# Fitting an antibody Fv to an LTXXQ motif family protein

A tyrosine, flanked by leucines about a turn away on either side, sits on one helix of our target, an LTXXQ motif family protein from Alphaproteobacteria. The binder is an antibody Fv. Every structure and binding outcome here is a computed prediction, with no affinity measurement behind it.

Target: MTRSPERQALLFRMEEARRQTQRQLDMIDRQITAKMTALVPSLGRRRSGYRRGKPPAPEAFLARYRSSLAAITAERQPEIDALARKLTRQEAAIAAFQARPEFNASARGPERECRHHRRERSAP

Starting Fv: VH: QVQLLESGGGLVQPGGSLRLSCAASGFEFSSYDMSWVRQAPGKGLEWVSGIKKGSGSTYYADSVKGRFTISRDNSKNTLYLQMNSLRAEDTAVYYCARIFSYPVLGYGIDYWGQGTLVTVSS VL: QSVLTQPPSASGTPGQRVTISCSGSSSNIDFSGASWYQQLPGTAPKLLIYKANTRASGVPDRFSGSKSGTSASLAISGLQSEDEADYYCSAKDFFTRGIVFGGGTKLTVL

Structure prediction before any mutation:
Amino acid sequence: MTRSPERQALLFRMEEARRQTQRQLDMIDRQITAKMTALVPSLGRRRSGYRRGKPPAPEAFLARYRSSLAAITAERQPEIDALARKLTRQEAAIAAFQARPEFNASARGPERECRHHRRERSAP
Amino acid sequence: QVQLLESGGGLVQPGGSLRLSCAASGFEFSSYDMSWVRQAPGKGLEWVSGIKKGSGSTYYADSVKGRFTISRDNSKNTLYLQMNSLRAEDTAVYYCARIFSYPVLGYGIDYWGQGTLVTVSS
Amino acid sequence: QSVLTQPPSASGTPGQRVTISCSGSSSNIDFSGASWYQQLPGTAPKLLIYKANTRASGVPDRFSGSKSGTSASLAISGLQSEDEADYYCSAKDFFTRGIVFGGGTKLTVL
Repeated sequence: MTRSPERQALLFRMEEARRQTQRQLDMIDRQITAKMTALVPSLGRRRSGYRRGKPPAPEAFLARYRSSLAAITAERQPEIDALARKLTRQEAAIAAFQARPEFNASARGPERECRHHRRERSAP
Repeated sequence: QVQLLESGGGLVQPGGSLRLSCAASGFEFSSYDMSWVRQAPGKGLEWVSGIKKGSGSTYYADSVKGRFTISRDNSKNTLYLQMNSLRAEDTAVYYCARIFSYPVLGYGIDYWGQGTLVTVSS
Repeated sequence: QSVLTQPPSASGTPGQRVTISCSGSSSNIDFSGASWYQQLPGTAPKLLIYKANTRASGVPDRFSGSKSGTSASLAISGLQSEDEADYYCSAKDFFTRGIVFGGGTKLTVL
């Protein structure tokens, strides 16, 4: 008797959970991007100095952009970090599940331990 | 599982045209930026063109601007590269590439196709 | 000419640690961090590292990355014969919005 259908169903659920986590990260990225887009006009203006109102040098604009992105991202950083750690755990779990001897066929001996993802060069 | 399958490569004379296709499966195609990356025989990787999710904004390397057009059809999960006015230096393996790009997570090409060969020769 | 600068070759013996450098600018490496790709002979490239120091899924711990300003580095510890490959760094450019690559480093395991 094979357990392939039950194992494939579990793999599908694990991958769906990973996709849901990825979609949550995508939404945060879109929200941060929208906030940055709203800020771009103000990043193009000098705020003080003898050249007030004139466009900054490209390096200065880049520095302002990076600083604003960092500040906006920091407000969401705990949520982003939690989702990124969850995504990493989900990817590792999927890889470990696919590397198990039962998943890769029972042609291996009883002492076989396949604790990690098969190398890309491994035969099926 | 994510798969990217390129097609449409072949032999063409200078000045000719080819259209490359990349059939995508195993992921939500419309949610990812996509690119073409090429590699001339014995040479390094060169980014050719990209197309964003959502807006569909397109970007090109200077070496191909005006000659190549990237497009996507999200209903068919397919990426395209129309290559016109081909030159000998366009001879390369062309890879379909899935891009992730986030302000915090960075960017990367997390899946590559196996490539399709384009040979431009008299 | 590649936008990012890598040494054309590197070498090491099994078990050693090797590093591969990648030099860029404030608009690419410093802005987006680096990603690193391994290309085994006759195969498509494979993502190793993104965000300068984050390993992609399934990549062994002996691969690591770092960034300092406009430069990035890939380190391979416990070098193995199967690590013999071409290695590419890459970054996203803020101004052009395109992807840039290094010229590649051929790693030989002696």

H: and L: mark heavy- and light-chain residues, numbered sequentially along each chain, while unprefixed residues belong to the target. Each variant is built on and compared with the best design so far, called the reference. The first reference is the starting Fv, which has no reliably modelled position on the target.

## Variant 1

H:L105I + L:S27N + L:S57A swaps a CDR-H3 leucine for its isomer and replaces serines in CDR-L1 and CDR-L2. None of the old residues has a known partner. Predicted binding is essentially unchanged, and the Fv still finds no definite placement, so the reference stays.

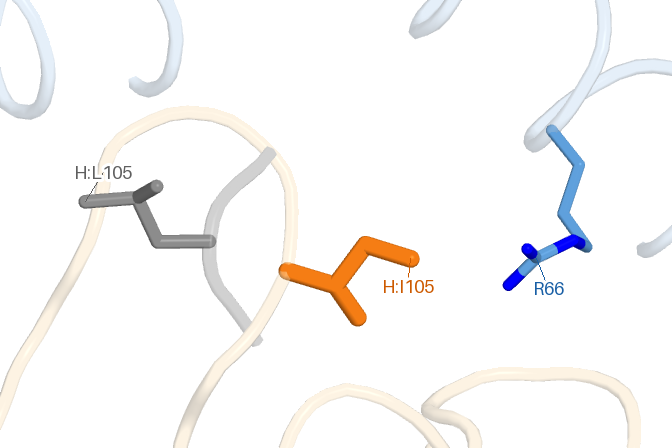
H:L105I near Arg66, with the old binder laid onto the new pose; in all close-ups the old side chain is gray, the new one orange and the target's residues blue. In every panel, a dashed line is a polar contact in that particular model; only those that persist from model to model count as bonds in the text.

## Variant 2

H:V104I adds one carbon to a CDR-H3 valine whose contacts are unknown. The prediction shows neither gain nor loss. A slightly longer side chain here is not enough to settle the pose, and the valine remains.

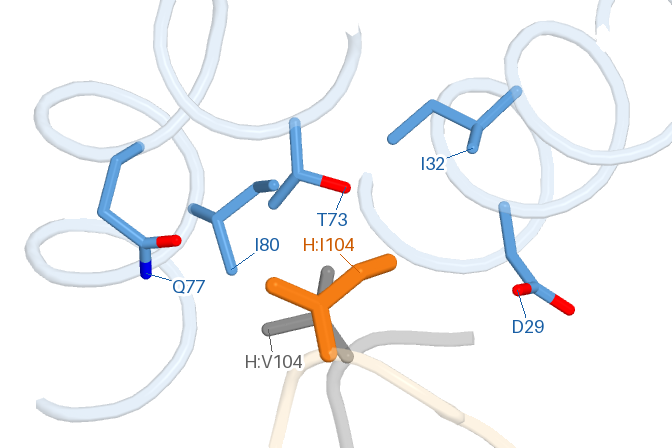
H:V104I with Asp29, Ile32, Thr73 and Ile80.

## Variant 3

H:Y102D replaces an aromatic ring in CDR-H3, again without assignable contacts, with a short acid. The result is a predicted loss, and the substitution is dropped. The pose remains uncertain, so we cannot tell whether the missing ring or the added charge is responsible.

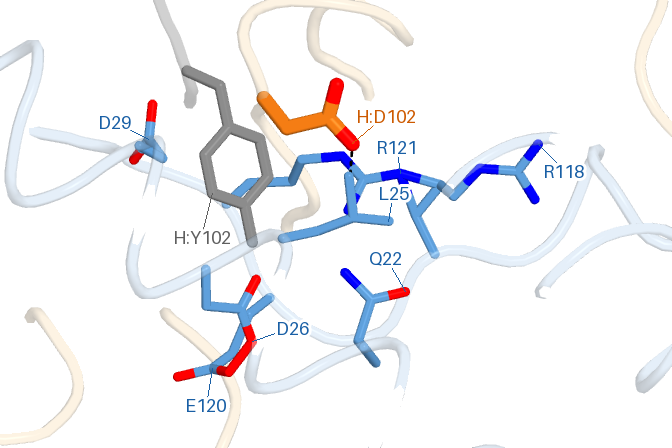
H:Y102D with Gln22, Leu25, Asp26 and Asp29.

## Variant 4

L:S57Y puts a large ring in place of a CDR-L2 serine with no established partner. Predicted binding holds level. The tyrosine gives the Fv no dependable foothold, and we keep the starting sequence.

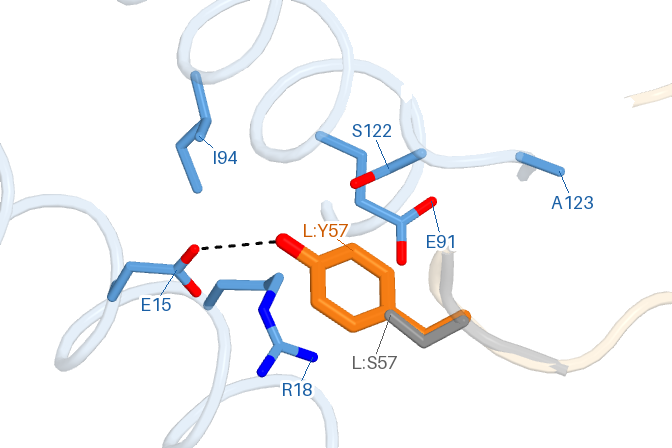
L:S57Y with Glu15, Arg18, Glu91 and Ile94, the old binder laid onto the new pose.

## Variant 5

L:F31D + L:F94Y + L:F95Y turns a CDR-L1 phenylalanine into an acid and adds hydroxyls to two in CDR-L3. What those rings touch is still unknown. Together they bring a predicted loss and are discarded. All three make the surface more polar, which may remove useful hydrophobic area, but there is no trustworthy pose to check this against.

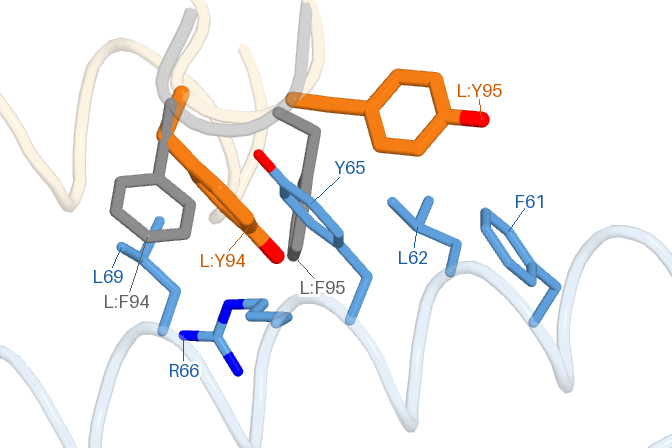
L:F94Y and L:F95Y with Phe61, Leu62 and Tyr65, the old binder laid onto the new pose.

## Variant 6

H:Y102H + H:P103I + L:S32Y changes two adjacent CDR-H3 residues and a CDR-L1 serine, none with defined contacts so far. This gives a large predicted gain, and all three substitutions enter the new reference.

The Fv now docks in a well-defined way. H:His102 hydrogen-bonds to Asp26 and lies against Asp29. H:Ile103 packs against Ile32 and Leu69 and makes a backbone hydrogen bond to Asp29, while L:Tyr32 has no lasting contact. Histidine can donate a hydrogen bond to a carboxylate, and replacing proline both frees a backbone NH and supplies a branched hydrophobic side chain. The heavy-chain pair is therefore the likelier cause, although no substitution is isolated.

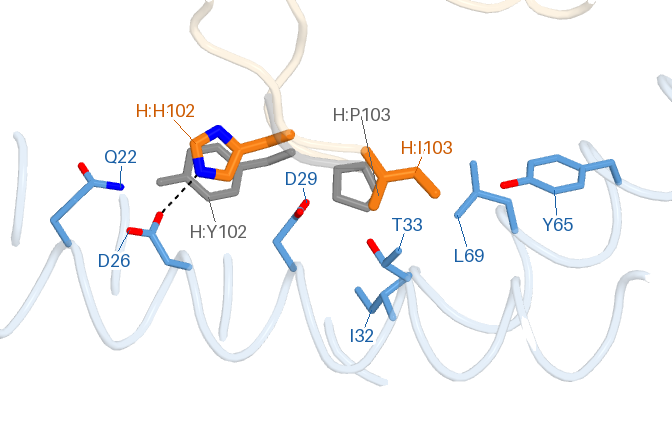
H:Y102H and H:P103I with Asp26, Asp29, Ile32 and Leu69.

## Variant 7

H:S101L enlarges a CDR-H3 serine that only grazes Asp29. It comes out as a predicted loss, so the serine stays. The leucine finds no stable partner, though H:Val104 picks up Ile80. These contacts do not explain the loss; perhaps the loop accommodates the extra bulk poorly.

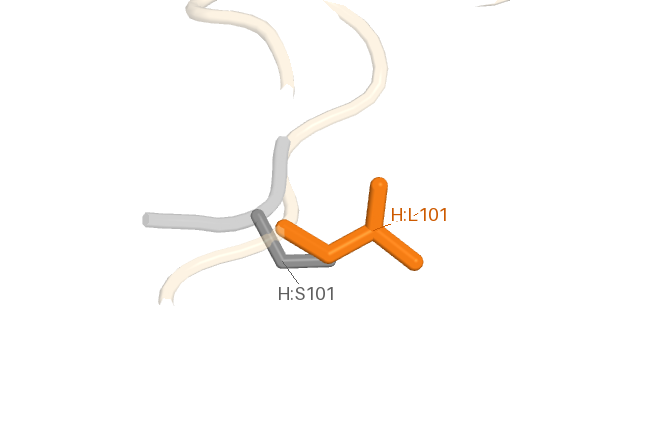
H:S101L, with no target residue close enough to draw.

## Variant 8

H:I103D + L:D30E + L:F94Y alters three interface residues. H:Ile103 rests on Ile32 and Leu69 and bonds to Asp29 through the backbone. L:Asp30, in CDR-L1, holds Arg66 with a salt bridge and a backbone hydrogen bond, and L:Phe94 covers Phe61, Leu62 and Tyr65.

A large predicted loss follows, and the variant is rejected. The defined pose disappears. My main suspect is H:Asp103, which would put a charge against hydrophobic side chains and beside another acid, but the longer L:Glu30 and the hydroxyl of L:Tyr94 could contribute.

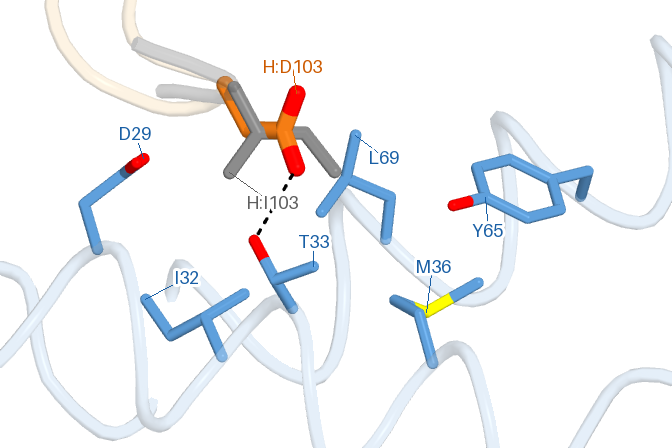
H:I103D with Asp29, Ile32, Tyr65 and Leu69.

## Variant 9

H:V104I + L:A52G + L:I99W revisits H:Val104, which now touches Ile32 and Thr73 and makes a backbone hydrogen bond to Asp29. The residues replaced in CDR-L2 and CDR-L3 have no persistent target contacts. The combination yields a predicted gain and becomes the reference.

In a different pose, H:Ile104 trades the valine's contacts for Leu25, Ile28 and Ile80, an aliphatic cluster well suited to isoleucine. L:Gly52 and L:Trp99 make no lasting contacts, though they could act indirectly. H:V104I alone made no difference in variant 2, so any benefit from it apparently depends on the surrounding sequence.

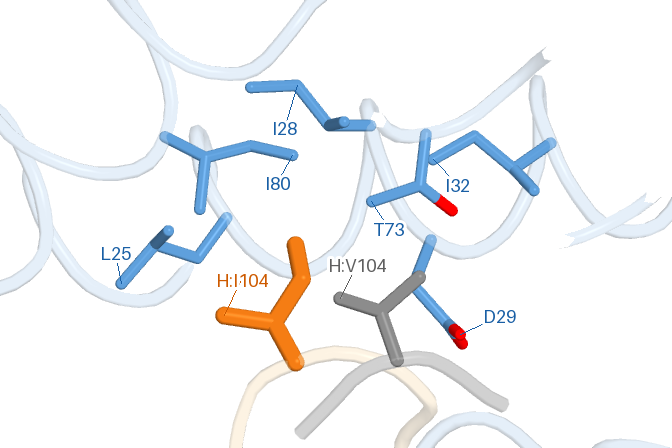
H:V104I with Leu25, Ile28, Ile32, Thr73 and Ile80.

## Variant 10

H:Y32L + H:F100I + H:H102I makes three ring-bearing residues aliphatic. H:Tyr32, in CDR-H1, brushes Glu120, and H:Phe100, in CDR-H3, has no regular partner. H:His102 lies against Leu25 and Asp29 while hydrogen-bonding to Asp26.

The predicted loss is large, and none of the three is kept. H:Ile102 retains only the Asp29 contact, and the other two new residues hold nothing. As the pose shifts, H:Ile104 loses Ile28, H:Leu105 loses Leu87, and the framework residue L:Lys67 approaches the like-charged Arg66. An isoleucine side chain cannot hydrogen-bond to Asp26, which plausibly accounts for part of the damage.

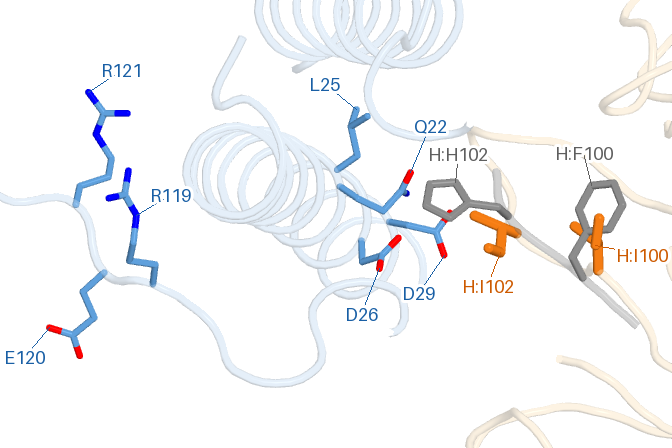
H:H102I and H:F100I with Leu25, Asp26, Asp29 and Glu120.

## Variant 11

H:F100R puts a long cation in place of the phenylalanine that makes no consistent target contact. Here we get a predicted gain, and the arginine is carried into the reference. The pose shifts, yet H:Arg100 has no stable partner either. The gain belongs to this single substitution, but direct contacts do not explain it; an effect on the loop's shape is one possibility.

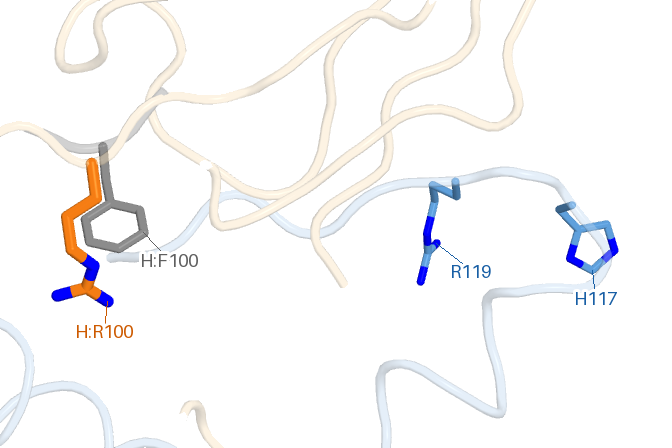
H:F100R with His117 and Arg119.

## Variant 12

H:L105I + L:F31L + L:F94Y makes three conservative swaps. H:Leu105 sits on Leu87, L:Phe31 spans Leu62, Tyr65, Arg66 and Leu69, and L:Phe94 covers Phe61, Leu62 and Tyr65. The outcome is a predicted loss, leaving the reference in place.

With the pose displaced, H:Ile105 gives up Leu87 and merely skims Gln22, and L:Leu31 reaches only Tyr65 and Arg66. L:Asp30 packs against Arg66 but loses its backbone hydrogen bond there. L:Tyr94 keeps all three partners, so the thinner packing at the other two positions seems the better explanation.

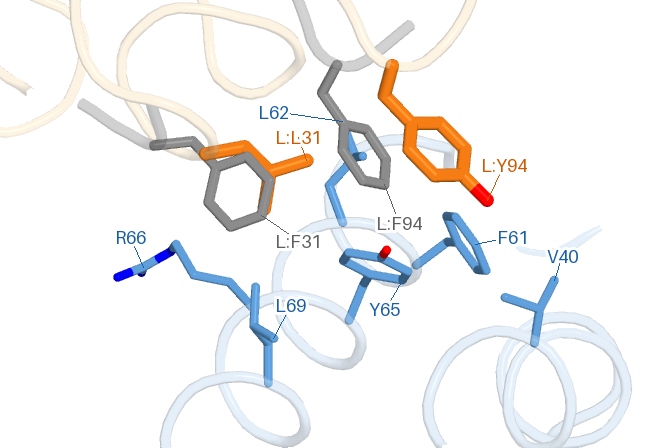
L:F94Y and L:F31L with Phe61, Leu62, Tyr65, Arg66 and Leu69.

## Variant 13

H:H102N + L:S26Y + L:F95L replaces the histidine that engages Leu25, Asp26 and Asp29, a CDR-L1 serine hydrogen-bonded to Glu59, and a phenylalanine resting on Pro58 and Leu62. This set is dropped after a large predicted loss. The Fv can no longer be placed reliably. Asparagine and leucine offer less surface than the rings they replace, and tyrosine may not fit where serine did, but these effects cannot be separated.

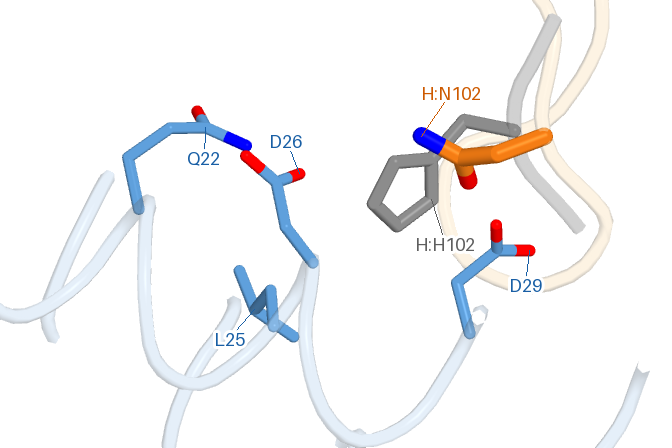
H:H102N with Gln22, Leu25, Asp26 and Asp29.

## Variant 14

H:D110A removes an acid at the base of CDR-H3 that has no sustained contact with the target. Predicted binding barely moves, and the reference keeps its aspartate. The alanine is just as uninvolved, suggesting that this charge matters little to the interface.

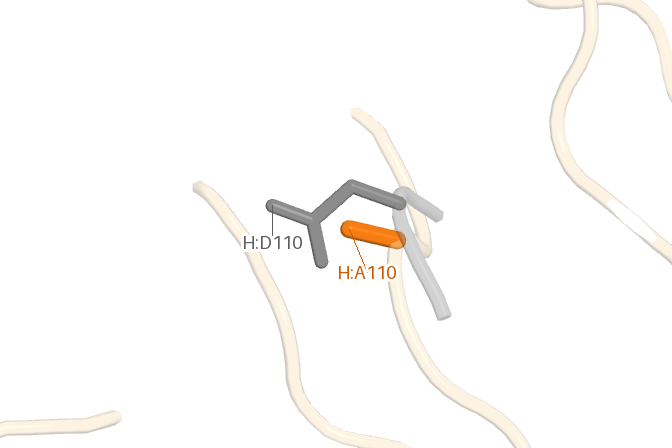
H:D110A, with no target residue close enough to draw.

## Variant 15

L:N53D adds a charge at a CDR-L2 position with no regular target partner. There is no appreciable predicted change, so it is not adopted. L:Asp53 also stays out of contact. Elsewhere H:His102 adds packing against Asp26, apparently too little to matter.

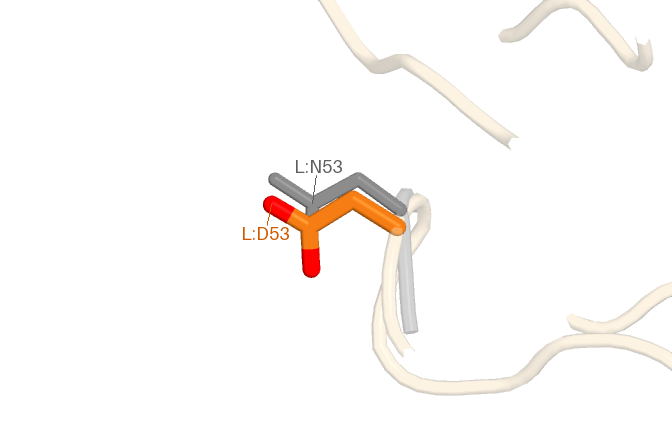
L:N53D, with no target residue close enough to draw.

## Variant 16

H:I103V + L:S27N + L:F94N shortens the isoleucine that contacts Asp29, Ile32 and Leu69. It also changes a CDR-L1 serine that just reaches Leu62 and replaces the ring covering Phe61, Leu62 and Tyr65. The variant suffers a large predicted loss and is set aside.

No dependable pose survives. A small polar amide is a poor match for that hydrophobic, largely aromatic patch, so L:F94N is a natural suspect. The shorter valine may weaken the heavy chain's packing at the same time.

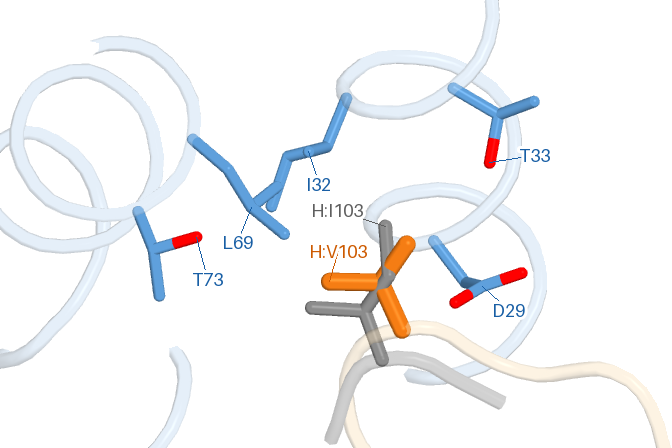
H:I103V with Asp29, Ile32 and Leu69.

## Variant 17

H:S101A + H:I104T + L:S26W changes the serine grazing Asp29, the isoleucine set against Leu25, Ile28 and Ile80, and the serine bonded to Glu59. A large predicted loss results, and the reference stands.

H:Ala101 has no lasting contact. H:Thr104 keeps only Ile80 from its cluster and adds a backbone hydrogen bond to Asp29, with which H:His102 and H:Ile103 also gain interactions. L:Trp26 packs on Pro58, Glu59 and Leu62 and still hydrogen-bonds to Glu59. But the pose shifts: L:Phe31 loses Leu69, L:Phe94 loses Tyr65, and L:Asp30 loses its backbone bond to Arg66. The new contacts probably fail to repay the lost hydrophobic packing.

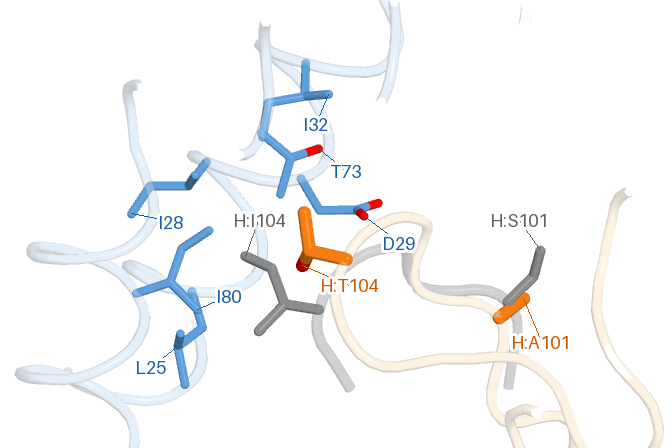
H:I104T and H:S101A with Leu25, Ile28, Asp29 and Ile80.

## The resulting design

The best design overall is variant 11, with a confidently modelled interface and a large predicted gain over the start. It carries H:F100R + H:Y102H + H:P103I + H:V104I + L:S32Y + L:A52G + L:I99W.

Final Fv: VH: QVQLLESGGGLVQPGGSLRLSCAASGFEFSSYDMSWVRQAPGKGLEWVSGIKKGSGSTYYADSVKGRFTISRDNSKNTLYLQMNSLRAEDTAVYYCARIRSHIILGYGIDYWGQGTLVTVSS VL: QSVLTQPPSASGTPGQRVTISCSGSSSNIDFYGASWYQQLPGTAPKLLIYKGNTRASGVPDRFSGSKSGTSASLAISGLQSEDEADYYCSAKDFFTRGWVFGGGTKLTVL

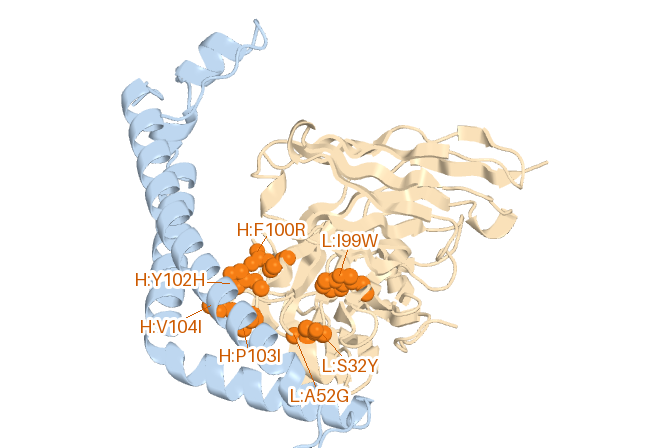
The whole final complex, with the target pale blue, the binder pale orange and the side chains that differ from the start as orange spheres.

## What this target wants

The predictions favor hydrophobic packing on the target's helices, supported by a few polar bonds. In CDR-H3, that means a residue that can both pack and hydrogen-bond to Asp26, as H:His102 does, followed by three aliphatic side chains. H:Ile103 meets Ile32 and Leu69 and bonds to Asp29 through the backbone, H:Ile104 meets Leu25, Ile28 and Ile80, and H:Leu105 reaches Leu87. Arginine is favored over phenylalanine at H:100, for reasons the contacts leave open.

On the light chain, the predictions favor broad nonpolar rings. L:Phe31 and L:Phe94 share Tyr65 and Leu62, extending to Leu69 and Phe61 respectively, while L:Phe95 covers Pro58 and Leu62. Short polar side chains serve the charged residues, with L:Asp30 paired to Arg66 and L:Ser26 to Glu59. The like-charge approach of L:Lys67 to Arg66 remains a possible weakness.

The predictions argue against leucine at H:101 and aspartate at H:102, each tested alone. They also discourage smaller or more polar side chains at the hydrophobic anchors and bulky rings at L:26, although that evidence comes entirely from combined substitutions.